# Nanobody swaps against a bacterial DUF4878 domain-containing protein

Target sequence: MNLARRIRLVTACATLLVLGLSTTATAKPVTPEAGTVYETLYNGLKAVADGKFDVFVDKFCSKDKLCPTDQAIKSLKKYNLPAAQRQAPKCLKGANLEVTKVDGDPASDDNVKIFIQCDERGMPRPYQLVKEGGKWMFKNIY

Starting nanobody, numbered sequentially along its chain: QVQLQESGGGLVQPGGSLRLSCAASGTDFPLFRMGWYRQAPGKERELVASIFWYGYAEYAESVEGRFTISRDNVKNTLYLQMNSLKPEDTAMYYCRDETDDSWGQGTQVTVSS

The two are predicted to dock like this:
Amino acid sequence: MNLARRIRLVTACATLLVLGLSTTATAKPVTPEAGTVYETLYNGLKAVADGKFDVFVDKFCSKDKLCPTDQAIKSLKKYNLPAAQRQAPKCLKGANLEVTKVDGDPASDDNVKIFIQCDERGMPRPYQLVKEGGKWMFKNIY
Amino acid sequence: QVQLQESGGGLVQPGGSLRLSCAASGTDFPLFRMGWYRQAPGKERELVASIFWYGYAEYAESVEGRFTISRDNVKNTLYLQMNSLKPEDTAMYYCRDETDDSWGQGTQVTVSS
């Protein structure tokens, strides 16, 4: 019983790996220009990579979705941001972001998903950003 | 668009156990934060448990110690192991992608003698 289930799981995992490799759409370098969502994305990731967690919370964290209460902020700083700090440098190779896909239109929408190629062999990471009070803020942080 | 499908609900006696599942499709990358919510008749929907992609979980006080949330990031599947079930756990249980505010259609859990 367990052997047959494991054989199916191995086959499914192999299929997923093949599909994951076929998602190697060409990343495009994007400069984090002032006032754009890409500036927030770059600078927010940089703050986390540098261990400046209070800067991230103060300047880049969505008040509605990621940082709504003092308890959420404490939990984020204690658990999420240290984990994200280990990952964020992978996304910050040089002055540009390596963008593979954008869901939404940052010029006209207040809520977008930006896929960043952080690992050469990994899946693109889907960062979600929301405009709050005229500023782009993180809804998630990997 | 992420789609969520719950399963595993049913009728169980007090003190019994159930395991809920929620399959996420429409994404290859692990969802950032997922949660289980429940709604009893005439009540507002309430958070039961949530879990981040790195495995940190939070629980409502009413279920802590009895319920365990977990996830499989390869399958993008969320689980809720419910032990020591009580009549007050009777509700429709919903899976949620916390970042996109996407909801499943729910699975009924009924705890009755």

Every structure and outcome here came from a model's prediction, and none from an experiment.

## CDR3 and CDR1 near target K139 and Y142

The first design swapped T to D at position 99 of the nanobody, and the predicted effect was strongly negative. In CDR3, T99 had packed against target Q128 and K139, with a backbone hydrogen bond to K139. With D99, the binder could not be placed reliably. Although a lysine lay nearby, a charged carboxylate was probably a poor substitute for threonine's branched packing surface. The starting sequence remained the incumbent, the best design so far.

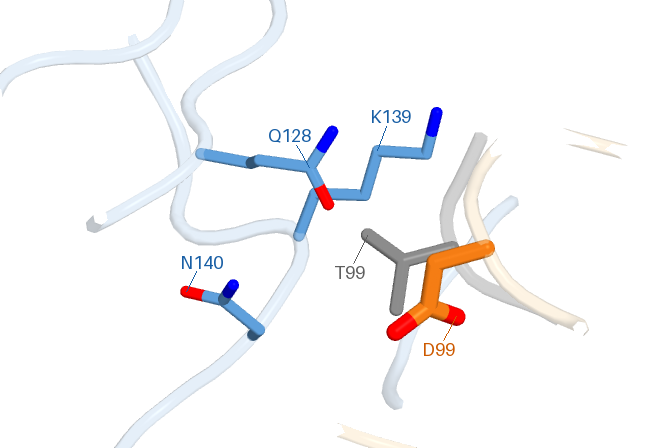
T to D at position 99, with the old side chain gray, the new one orange, and target Q128, K139 and N140 blue. These views use one predicted model apiece and draw its polar contacts as dashes; the description keeps to bonds found in a majority of the models.

Pairing P to I at position 30 with T to L at position 99 was predicted to weaken binding greatly. P30, in CDR1, had made a backbone hydrogen bond to target Y142, and no dependable complex emerged after the swaps. Losing the proline ring may have loosened the loop, or leucine may have crowded target Q128 and K139.

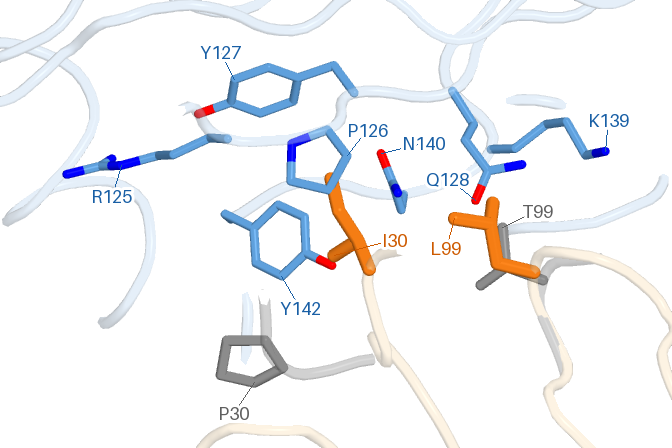
P to I at position 30 and T to L at position 99, overlaid on the incumbent's pose near target Q128, K139 and Y142.

With P to L at position 30 alone, computed binding fell sharply. The binder's placement was again uncertain. Leucine can offer the same backbone carbonyl as proline, so the likelier loss was the rigidity that held the loop against target Y142.

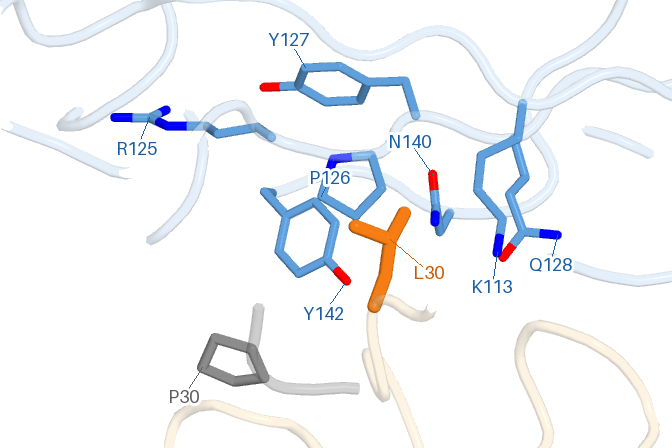
P to L at position 30, overlaid on the incumbent's pose near target P126, N140 and Y142.

## CDR2 and CDR3 near target Y79 and Q128

The next design combined Y to F at position 56 with T to S at position 99 and was predicted to be highly deleterious. F56 still lay against target Y79, as the tyrosine had, but S99 only grazed target Q128, K139 and N140, and the binder shifted. The thinner contact suggested that threonine's methyl group mattered, although the missing tyrosine hydroxyl could also have contributed.

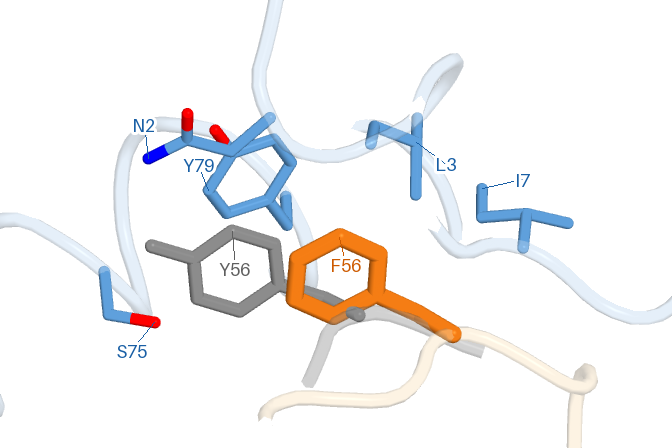
Y to F at position 56, with target residues including S75 and Y79.

## CDR1 against target M123 to P126

Swapping F to K at position 29 was expected to hurt badly. The phenyl ring had rested against target M123, R125, P126 and Y142, whereas the lysine variant found no convincing position. This patch probably suited a flat, nonpolar ring better than a flexible chain bringing positive charge close to target R125.

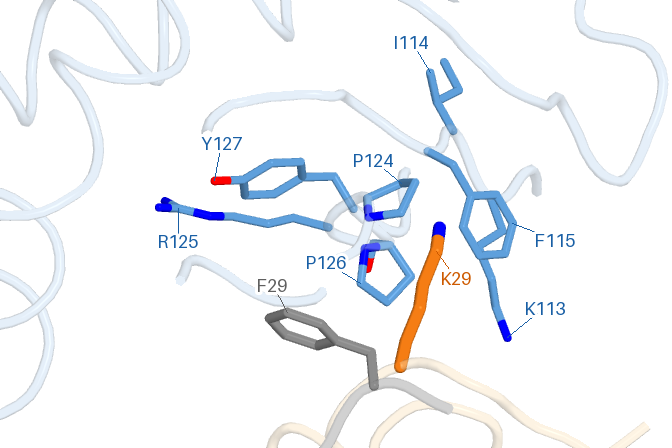
F to K at position 29, overlaid on the incumbent's pose near target K113, R125 and P126.

F to Y at position 29, together with D to Q at position 100, also sent computed binding far down. Binder D100 had formed a salt bridge with target K113 and a hydrogen bond with Q128, but the new contacts could not be assigned. Either burying a hydroxyl at position 29 or removing the charge at position 100 could have been responsible.

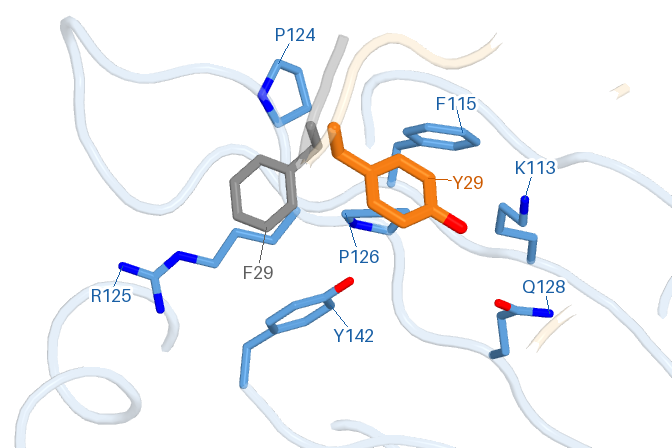
F to Y at position 29, overlaid on the incumbent's pose near target R125, P126 and Y142.

## CDR2 at the helix bearing target Y79 and N80

Swapping Y to I at position 54 was predicted to strengthen binding. Y54 had packed against target Y79 and N80 and hydrogen-bonded to the N80 backbone. I54 kept the packing without that bond, and the binder changed its seating. A compact, branched side chain may have fitted the helix more comfortably. This design became the incumbent, carrying I54 forward.

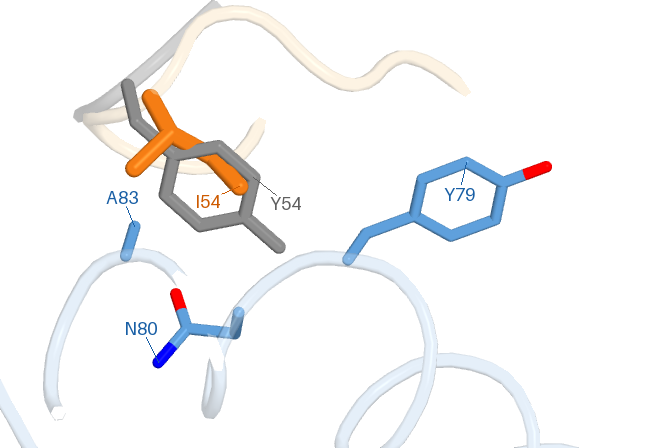
Y to I at position 54, beside target Y79, N80 and A83.

On that background, W to Y at position 53 was predicted to be neutral. In the incumbent, W53 hydrogen-bonded to target N80 and leaned on Y142, while Y53 retained only the Y142 contact. The hydrogen bond therefore seemed dispensable. The swap was not kept.

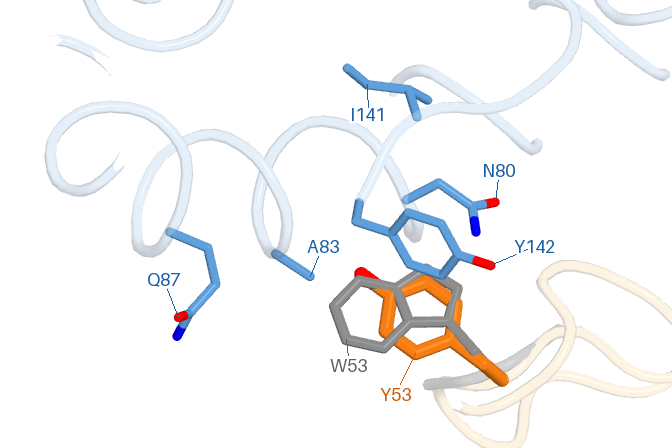
W to Y at position 53, beside target N80 and Y142.

## Acidic residues and their neighbours in CDR1 and CDR3

For D to F at position 28 plus T to N at position 99, the predicted effect was large and negative. D28 had touched target M123, and T99 had still held target Q128 and K139. The variant gave no trustworthy arrangement. Asparagine's polar amide may have failed to reproduce threonine's packing, but this design alone could not separate the swaps.

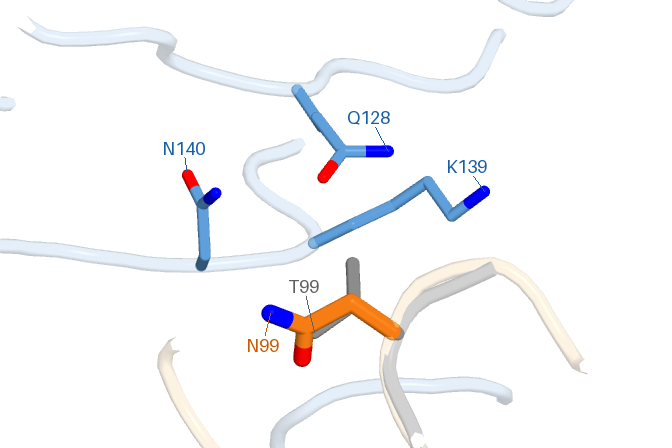
T to N at position 99, overlaid on the incumbent's pose near target Q128, K139 and N140.

A design with D to E at position 100 and D to R at position 101 was predicted to weaken binding severely. The aspartates had formed salt bridges with target K113 and K65, respectively, and without them the binding geometry was unresolved. Arginine facing K65 would plausibly turn attraction into repulsion, though glutamate's extra length might also have fitted poorly.

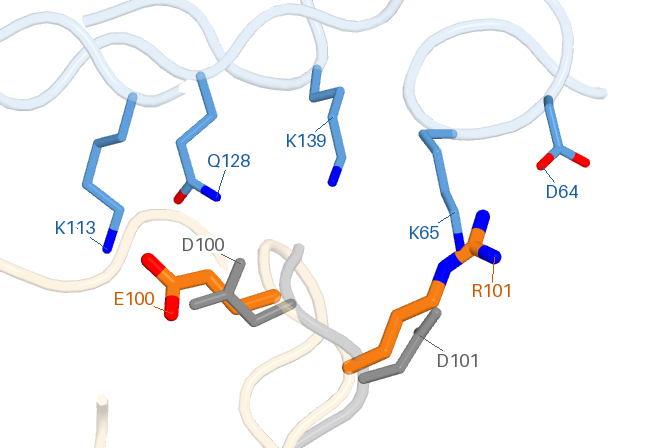
D to E at position 100 and D to R at position 101, overlaid on the incumbent's pose near target K65, K113 and Q128.

## CDR2 and CDR1 around target Y142 and M123

W to F at position 53 left computed binding about level. Like tyrosine, phenylalanine stayed against target Y142 and gave up the hydrogen bond to N80. A smaller aromatic ring appeared sufficient here, and the incumbent stood.

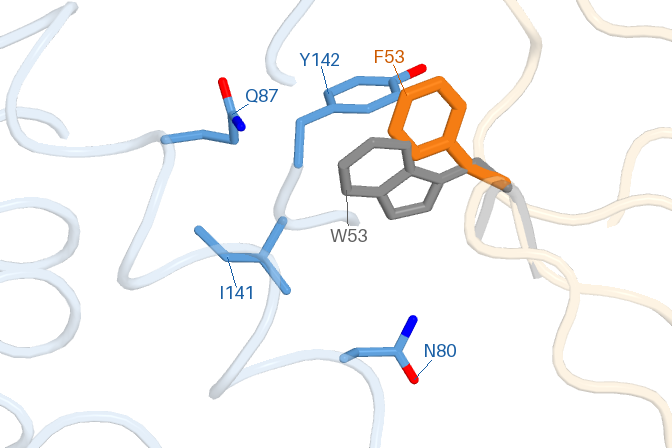
W to F at position 53, beside target N80, I141 and Y142.

By itself, D to F at position 28 was expected neither to help nor to hurt, and it was not adopted. Both side chains contacted target M123 despite their very different chemistry. This tolerance pointed to N99 as the likely cause of the loss when the two swaps were paired.

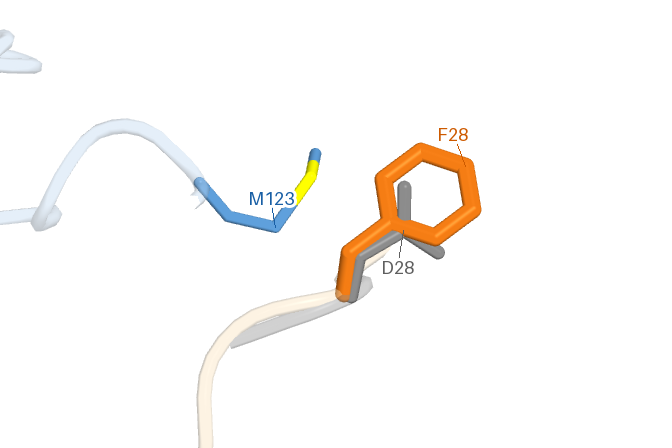
D to F at position 28, beside target M123.

Combining F to L at position 32 with Y to F at position 56 was predicted to be very deleterious. Binder F32 had nestled among target L66, N140, I141 and Y142, with a backbone hydrogen bond to Y142, while Y56 had met target Y79. The new complex was too uncertain to read. Leucine may have underfilled the ring's space, but neither swap was tested alone.

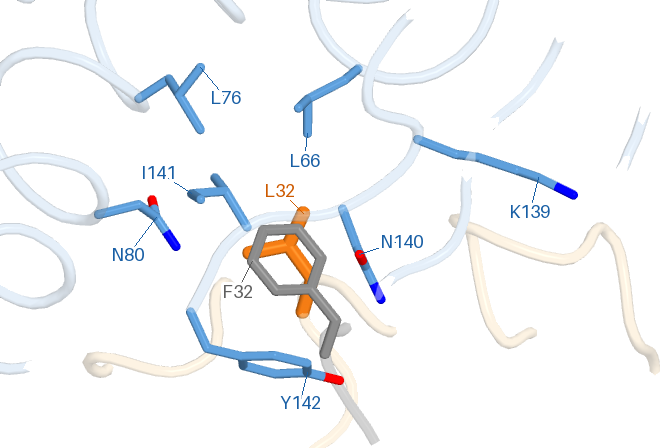
F to L at position 32, among target L66, N140, I141 and Y142.

## CDR3 near target K65

Computed binding dropped steeply with D to Y at position 101. The swap removed the carboxylate that had paired with target K65, and the binder no longer had a well-defined position. As a single change, it supported a need for negative charge here, although tyrosine's bulk may have added to the cost.

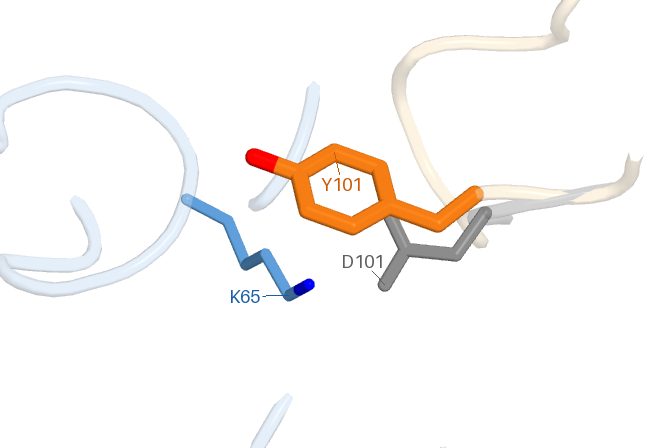
D to Y at position 101, overlaid on the incumbent's pose near target K65.

## The binder loops around target N140 to Y142

W to Y at position 53, joined by E to M at position 98, was predicted to be beneficial. Y53 again kept the contact with target Y142 and lost the bond to N80. Neither E98 nor M98 touched the target consistently. Since Y53 alone had been neutral, the gain apparently depended on M98, by itself or in combination, but the contacts did not explain it. Both swaps entered the incumbent.

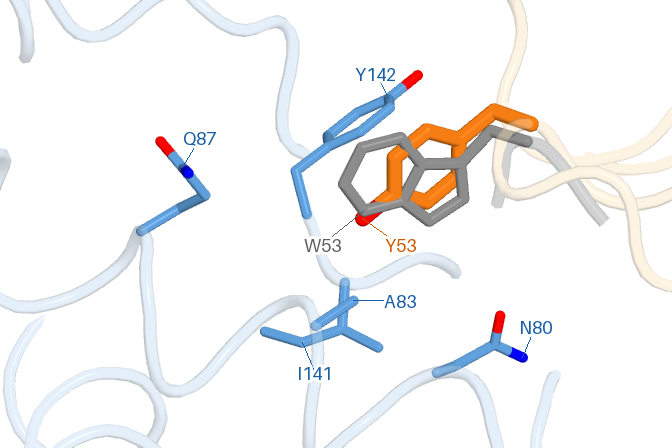
W to Y at position 53, with target N80, A83 and Y142.

Swapping F to M at position 32 had a strongly negative predicted effect. The ring had sat against target L66 and N140 to Y142, and the methionine variant yielded no credible complex. Taken with the leucine design, this suggested that hydrophobicity was not enough and that the site preferred a rigid, flat ring.

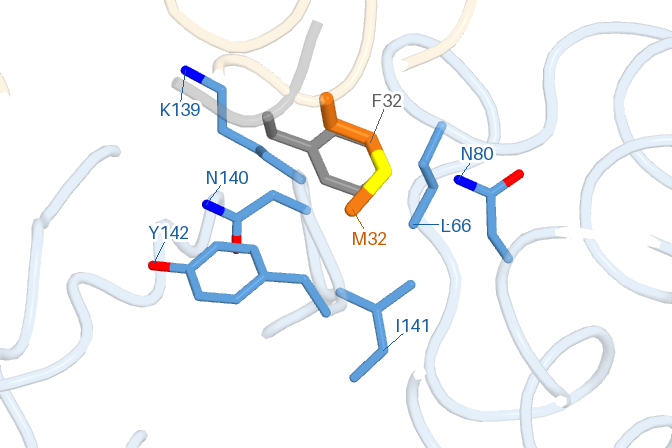
F to M at position 32, among target L66, N140, I141 and Y142.

## The whole interface

The overall best design: QVQLQESGGGLVQPGGSLRLSCAASGTDFPLFRMGWYRQAPGKERELVASIFYIGYAEYAESVEGRFTISRDNVKNTLYLQMNSLKPEDTAMYYCRDMTDDSWGQGTQVTVSS

It carried W to Y at position 53, Y to I at position 54 and E to M at position 98. Its predicted binding was far better than that of the start, with moderate confidence in the modelled interface. Binder F52 now lay against target N80. D100 kept its hydrogen bond to target Q128 but no longer bridged to K113, and the starting hydrogen bond from binder E58 to target S75 was absent.

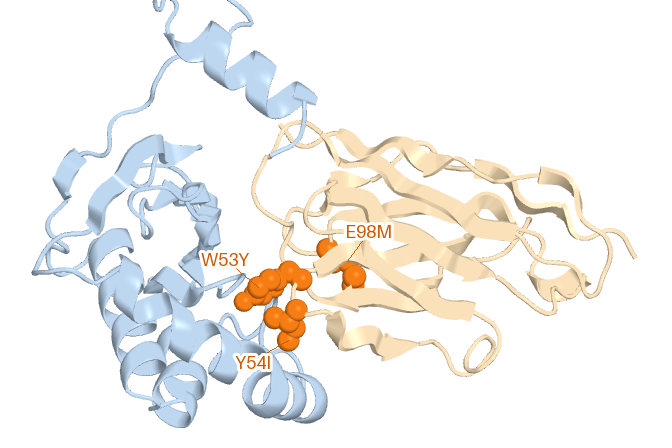
The final complex, with the target pale blue, the binder pale orange and the side chains that differ from the start as orange spheres.

Against this target, the predictions favored a binder with F29 on the target's M123 to P126 patch, F32 between target L66 and Y142, and P30 presumably shaping the loop between them. In CDR3, they favored the small, branched T99 against target Q128 and K139, and the acidic D101 opposite target K65. The case for keeping D100 and Y56 was weaker, because each was changed only alongside another residue.

In CDR2, they preferred compact, nonpolar isoleucine to tyrosine at position 54, against the target helix. Position 53 accepted each aromatic ring tried, position 28 tolerated D or F, and M98 was favored alongside Y53 without a steady target contact. The predictions argued against lysine at position 29, aliphatic replacements for P30 or F32, giving up T99, and removing the negative charge at position 101.